User: The target is a bacterial HEPN domain-containing protein, and the binder is a nanobody. Both are numbered straight along the chain.
Target sequence: MTKDEHIDYWLKSADHDLSAAESLFQAKKYDWCLFIGHLVLEKTLKAIFVCANENKVPPKTHNLVKLAEVSLLGLTDEQKIFLDEVNDFNLETRYPDYKLEYYNSCTKEFTDKYLIKIKEYYKWLKSQIK
Starting nanobody: QVQLQESGGGLVQPGGSLRLSCAASGLTVSKYAMGWFRQAPGKEREFVAMIMGGSGITDYADSVKGRFTISRDNGKNTVYLQMDSLKPEDTAVYYCAAGRGRPFLIYRPSGYDSWGQGTQVTVSS
The structures are models, and every effect on binding given here comes from a computed interface score, not from an experiment. Trial 1 puts tyrosine in place of Ser55, in the second binding loop (CDR2). What does the serine do, and how does the change fare?

Model: Ser55 packs against the target's Phe82 and hydrogen-bonds to its Glu85. With tyrosine there, the design is much less likely to bind, by the model, so the start remains the baseline. The new side chain has no reliably placed position, so there are no contacts to compare. Tyrosine is far bulkier than serine, and crowding is a plausible cause.

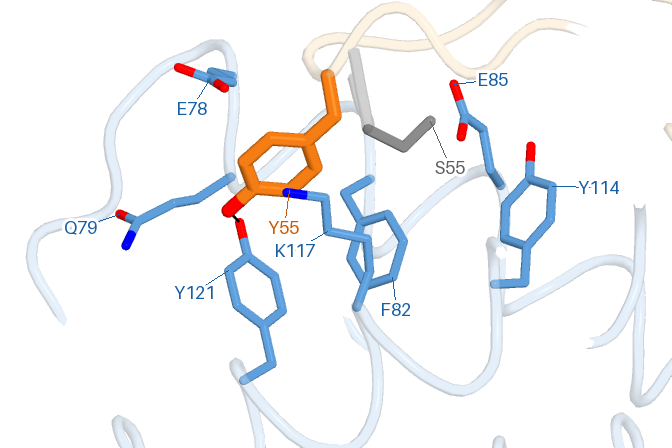
Tyrosine in place of the binder's Ser55 (old side chain gray, new one orange), near Phe82, Glu85 and Tyr114 of the target (blue). Dashes in these pictures mark polar contacts in a single prediction; the text goes by what most predictions agree on, which may be fewer bonds.

User: Trial 2 stays at that position but goes small: aspartate in place of Ser55. Does the baseline's contact with Glu85 survive?

Model: The change is predicted to be harmful, though less severely than tyrosine, and the baseline stands. The model is again unsure where the new side chain sits, so the fate of that contact is unknown. Aspartate is negatively charged, as is the target's Glu85, so repulsion probably contributes.

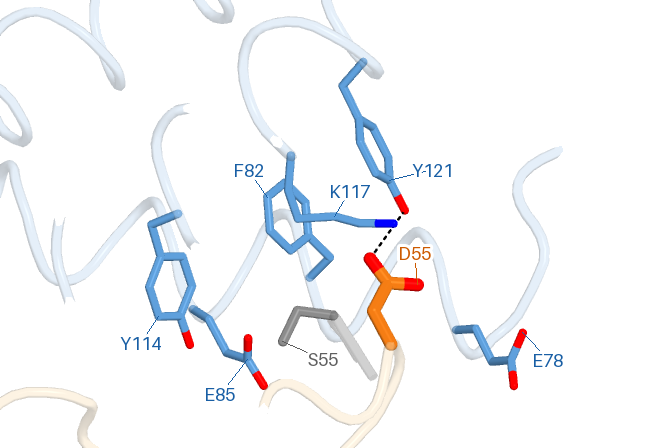
Aspartate in place of the binder's Ser55, with the target's Phe82, Glu85 and Lys117 nearby.

User: Trial 3 makes three changes: proline in place of Gly53 and tyrosine in place of Ile57, both in CDR2, and arginine in place of Phe104 in CDR3. What are the old residues doing?

Model: Gly53 only grazes the target's Ile81 and Glu85. Ile57 packs on Lys113, Tyr114 and Lys117. Phe104 lies against Tyr98, Glu101 and Tyr102, and its backbone hydrogen-bonds to Ser105.

Together the changes make the design more likely to bind, by the model, and all three enter the baseline. Pro53 now packs on Ile81 and Glu85, and Tyr57 on Glu109, Phe110 and Lys113. Arg104 forms salt bridges with the target's Glu92 and Asp97. There are losses too, including the salt bridge from the binder's Lys65 to Glu109. A positive charge facing acidic residues is a likely benefit, but the trial cannot say which change matters most.

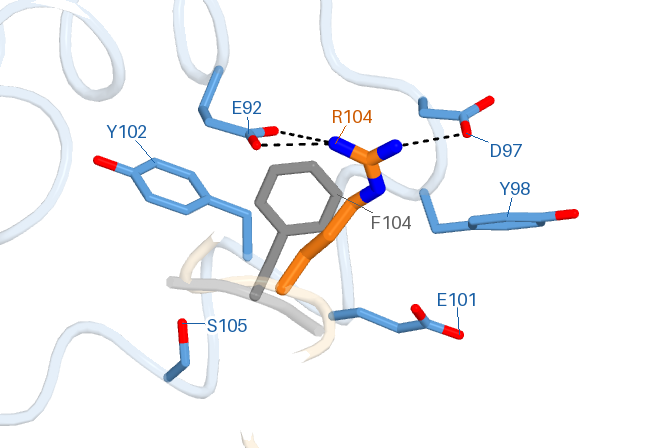
Arginine in place of the binder's Phe104, with the old binder laid onto the new pose, near Glu92, Asp97 and Glu101 of the target.

User: Trial 4 puts isoleucine in place of Pro103, next to that arginine. What is the proline's role in the new baseline?

Model: Pro103 packs on the target's Tyr102 and Phe110, while its backbone hydrogen-bonds to Ser105. The isoleucine is predicted to be helpful, and it joins the baseline. It packs on the same two aromatic residues, although the backbone bond is absent from this model. Neighboring Arg104 also comes to pack on Glu92. Isoleucine's larger greasy side chain probably suits this nonpolar patch.

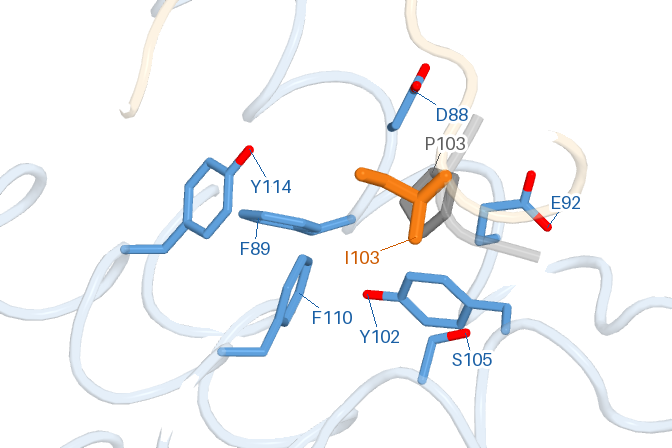
Isoleucine in place of the binder's Pro103, near Phe89, Tyr102 and Phe110 of the target.

User: Trial 5 combines tryptophan in place of Tyr32 in CDR1 with lysine in place of Leu105 and leucine in place of Ile106, both in CDR3. Do the old residues touch the target?

Model: None of them does so steadily in the baseline. The set is predicted to be harmless, with no clear gain either, so it is not carried forward. The new residues make no steady contact themselves, which fits the flat result. The binder's Arg102 does pick up packing on the target's Leu91 and Glu92.

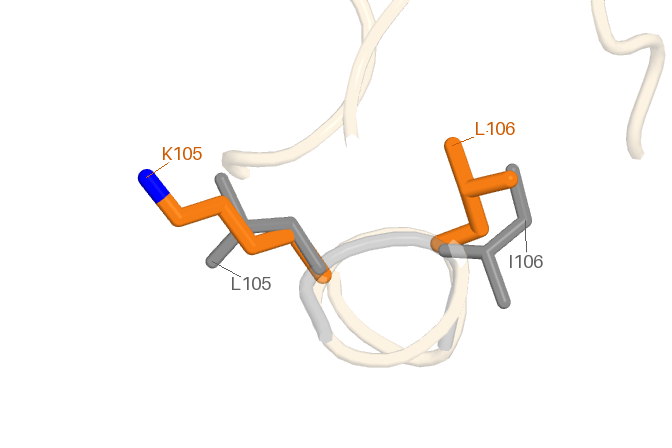
Lysine in place of the binder's Leu105 and leucine in place of Ile106, with no target residue close enough to be drawn.

User: Trial 6 is a small step in CDR3: serine in place of Gly101. What is nearby?

Model: The glycine just brushes the target's Asp88, and so does the serine. By the model, the design is about as likely to bind as before, and the baseline is kept. Ile103 gains packing on Phe89 and a backbone hydrogen bond to Asp88, yet these bring no predicted advantage. Position 101 seems to sit at the margin of the interface.

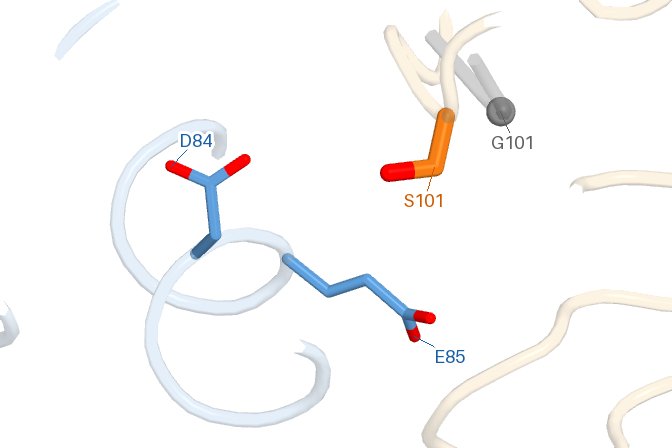
Serine in place of the binder's Gly101, near Asp84 and Glu85 of the target.

User: Trial 7 rebuilds much of CDR2: lysine in place of Pro53, leucine in place of Ser55 and isoleucine in place of Tyr57. What is at stake?

Model: Pro53 packs on the target's Ile81 and Glu85. Ser55 packs on Tyr114 and hydrogen-bonds to it, and its backbone bonds to Glu85. Tyr57 packs on Phe110 and Lys113.

The trio is predicted to be harmful, so the baseline is unchanged. Lys53 actually gains a salt bridge with Asp84, and Leu55 packs on Phe82, Lys117 and Tyr121. But Ile57 no longer reaches Phe110, the binder shifts on the target, and Gly54 loses its backbone bond to Glu85. Leucine's side chain cannot hydrogen-bond as serine's does, which may be part of the cost. The three effects cannot be separated.

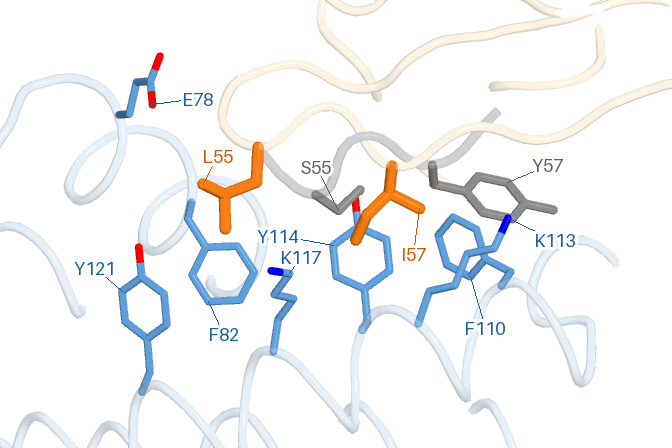
Leucine in place of the binder's Ser55 and isoleucine in place of Tyr57, near Phe82, Phe110 and Tyr114 of the target.

User: Trial 8 puts methionine in place of Gly54, asparagine in place of Arg104 and glutamine in place of Tyr107. What do those three contribute to the baseline?

Model: Gly54 offers a backbone hydrogen bond to the target's Glu85. Arg104 forms a salt bridge with Glu92 and packs on it and Asp97. Tyr107, in CDR3, only skims Ser105.

With all three replaced, the design is less likely to bind, by the model, and the baseline holds. Met54 packs on Glu78, Ile81, Phe82 and Glu85, but the backbone bond is gone. Asn104 hydrogen-bonds to Glu101, and Gln107 makes no steady contact. Asparagine carries no charge, so losing the salt bridge to Glu92 is a likely part of the harm, though not a proven one.

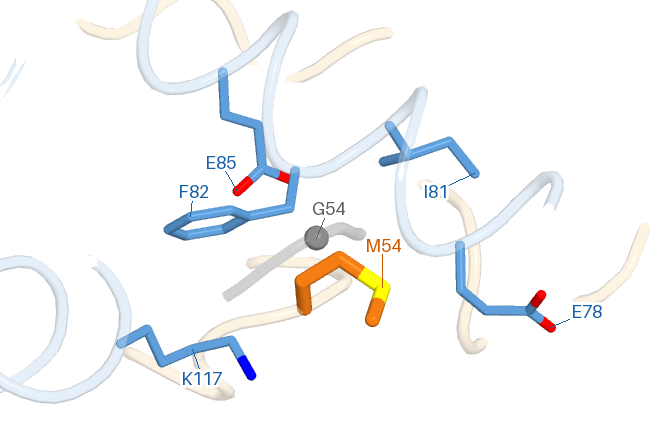
Methionine in place of the binder's Gly54, near Ile81, Phe82 and Glu85 of the target.

User: Trial 9 tests position 53 alone, with histidine in place of Pro53. Does it keep the proline's packing on Ile81 and Glu85?

Model: It does, yet the design is predicted to be much less likely to bind, and the proline stays in the baseline. The histidine even adds a hydrogen bond to the target's Glu85. Elsewhere, Arg104 stops packing on Asp97. The contacts do not explain so large a drop.

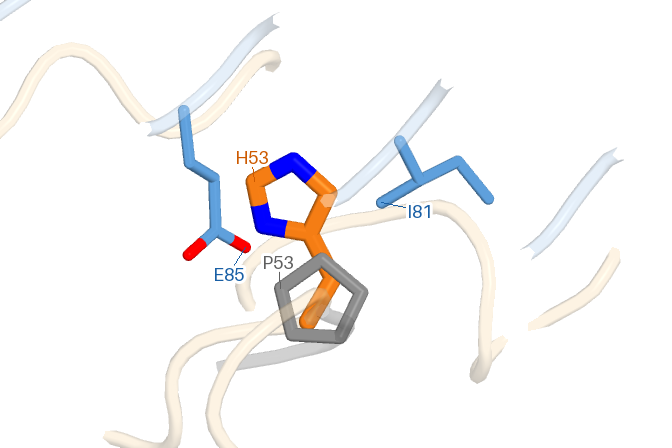
Histidine in place of the binder's Pro53, near Ile81 and Glu85 of the target.

User: Trial 10 brings tyrosine in place of Gly54, isoleucine in place of Tyr57 and lysine in place of Arg108. What does Arg108 do?

Model: Arg108, in CDR3, forms a salt bridge with the target's Glu101, though it also lies near the like-charged Lys99. Gly54 has its backbone bond to Glu85, and Tyr57 its packing on Phe110 and Lys113.

The combination is predicted to be strongly harmful, and the baseline stays put. None of the new side chains is placed with confidence. A large tyrosine where glycine had been may crowd the surface, but the blame cannot be assigned.

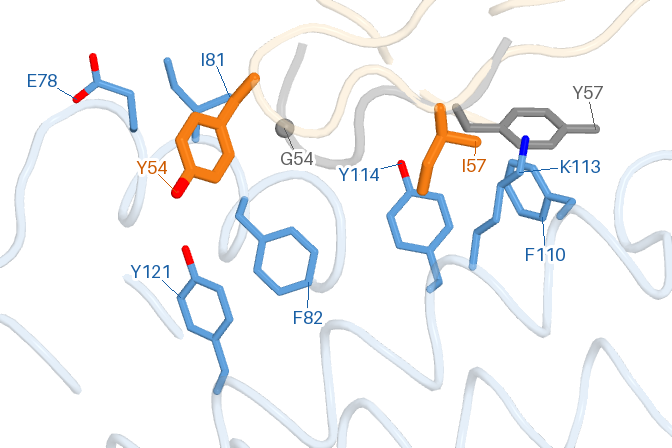
Tyrosine in place of the binder's Gly54 and isoleucine in place of Tyr57, near Phe82, Phe110 and Lys113 of the target.

User: Trial 11 isolates position 57: threonine in place of Tyr57. Can it cover Phe110 and Lys113?

Model: By the model, the design is much less likely to bind, so the baseline keeps its tyrosine. Thr57 still touches both residues, and Tyr114 as well. Ser55 gains a hydrogen bond to Glu85, and Arg102 a salt bridge with Asp84. The list of contacts therefore hides the loss. Threonine is smaller and has no aromatic ring, so it probably covers Phe110 less well.

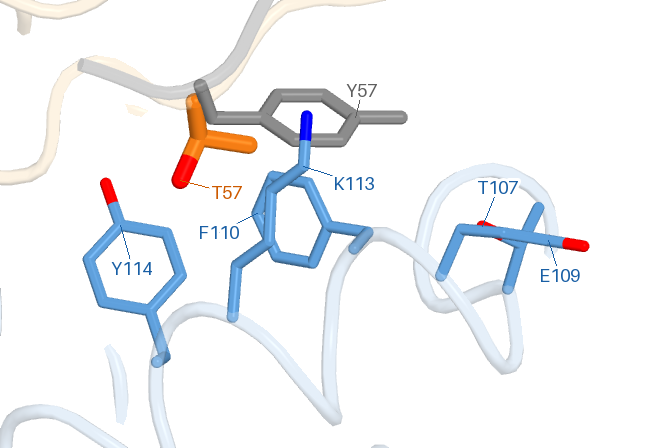
Threonine in place of the binder's Tyr57, near Phe110, Lys113 and Tyr114 of the target.

User: Trial 12 returns to tryptophan in place of Tyr32 and leucine in place of Ile106, now with arginine in place of Tyr107. What do the old residues touch?

Model: Tyr32 and Ile106 have no steady contact, and Tyr107 barely meets the target's Ser105. This set is predicted to be helpful, and all three changes enter the baseline. Leu106 now grazes Phe110, while Trp32 and Arg107 touch nothing steadily. Ser55 gains packing on Phe82, and Ile103 on Phe89. The direct contacts do not reveal which change is responsible.

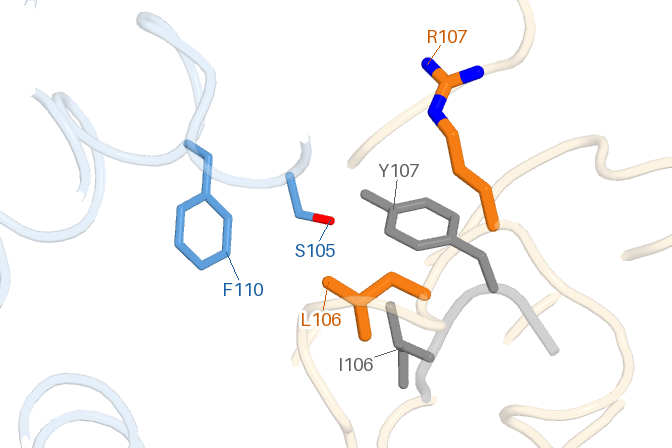
Leucine in place of the binder's Ile106 and arginine in place of Tyr107, near Ser105 and Phe110 of the target.

User: Trial 13 places arginine at Ser30 in CDR1, lysine at Gly56 in CDR2 and serine at Leu106. How involved are those positions?

Model: Only lightly: Ser30 grazes the target's Ile81, Gly56 grazes Lys113 and Leu106 grazes Phe110. Even so, the design becomes much less likely to bind, by the model, and the baseline remains. No new side chain has a trustworthy position. Lysine beside the target's Lys113 would set two positive charges together, a possible contributor among the three.

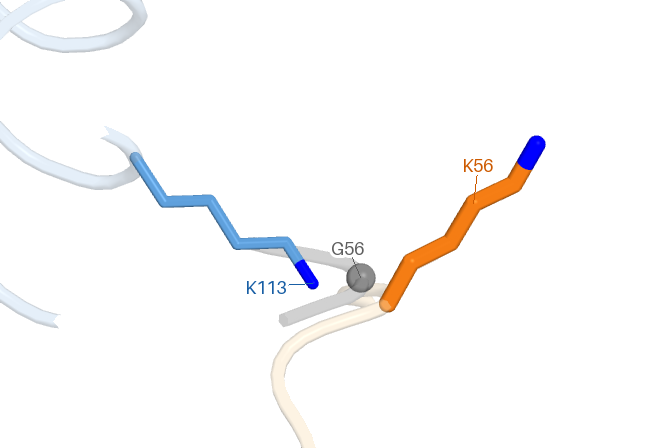
Lysine in place of the binder's Gly56, near Lys113 of the target.

User: Trial 14 uses lysine in place of Gly54, aspartate in place of Ser55 and glutamate in place of Leu106. What would they displace?

Model: They displace Gly54's backbone bond to Glu85, Leu106's light touch on Phe110 and a busy serine. Ser55 packs on Phe82 and Tyr114, hydrogen-bonds to Tyr114 and bonds to Glu85 through its backbone.

The set is predicted to be severely harmful, leaving the baseline as it was. The new side chains are not confidently placed. Aspartate near Glu85 again suggests repulsion, in line with trial 2, but the other two changes may matter as well.

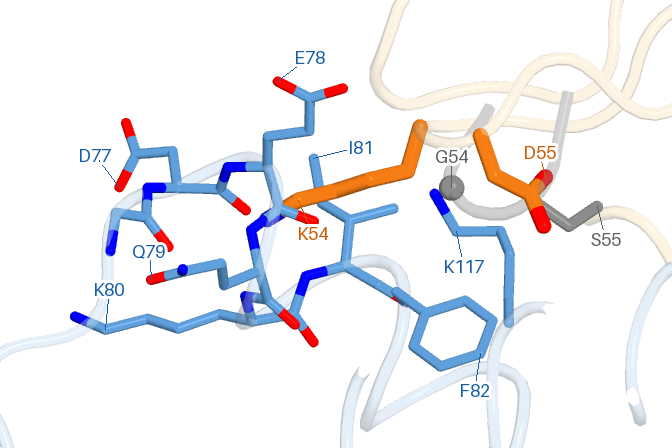
Lysine in place of the binder's Gly54 and aspartate in place of Ser55, laid onto the earlier design's pose, near Asp77, Glu78 and Phe82 of the target.

User: Trial 15 reverses the charge at that position, with lysine alone in place of Ser55. Does a positive side chain suit Glu85?

Model: Apparently not: the design is much less likely to bind, by the model, and the baseline keeps its serine. The lysine's position is uncertain, so no new contact can be credited or blamed. It is long as well as charged, and probably fits poorly where a small side chain packs on Phe82 and Tyr114.

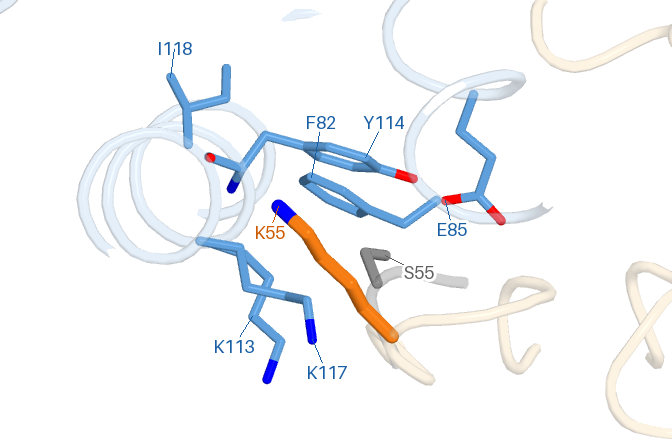
Lysine in place of the binder's Ser55, laid onto the earlier design's pose, near Phe82, Glu85 and Lys117 of the target.

User: Which design stands at the end?

Model: The best is the baseline set in trial 12, predicted to be far more likely to bind than the start. It carries Trp32, Pro53, Tyr57, Ile103, Arg104, Leu106 and Arg107.
Final nanobody: QVQLQESGGGLVQPGGSLRLSCAASGLTVSKWAMGWFRQAPGKEREFVAMIMPGSGYTDYADSVKGRFTISRDNGKNTVYLQMDSLKPEDTAVYYCAAGRGRIRLLRRPSGYDSWGQGTQVTVSS

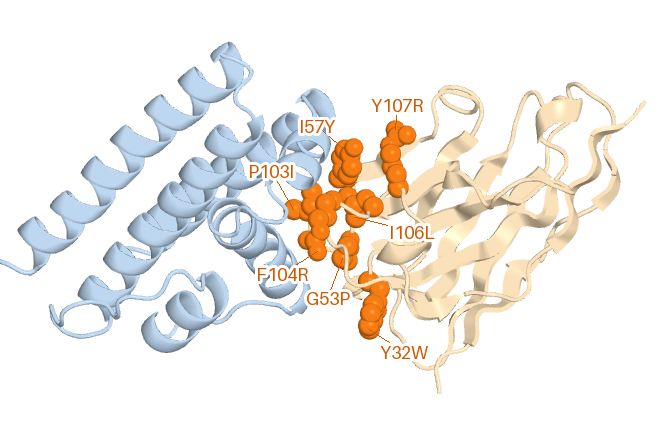
The whole final complex, with the target pale blue, the binder pale orange and the side chains that differ from the start shown as orange spheres.

User: What does this target want from a binder?

Model: The predictions favor a small, neutral, polar residue at 55: serine bonds to Tyr114 and packs on Phe82, while tyrosine, aspartate and lysine each do harm alone. At 57 they favor tyrosine over threonine, against Phe110 and Lys113. Proline suits 53 better than histidine, for reasons the contacts leave open. Glycine at 54 keeps a backbone bond to Glu85; larger replacements appear only in harmful combinations, so that lesson is tentative.

In CDR3, isoleucine at 103 beats proline against the greasy patch of Phe89, Tyr102 and Phe110. Arginine at 104 answers the acidic Glu92, and Arg108 pairs with Glu101, though neither was tested alone. Position 101 tolerates serine. The gain from Trp32, Leu106 and Arg107 belongs to the set.

What to avoid, then, is bulk or charge at 55, a small side chain at 57 and, more tentatively, the loss of positive charge at 104. A new contact is no guarantee either: His53 gains a hydrogen bond and is still predicted to be much worse.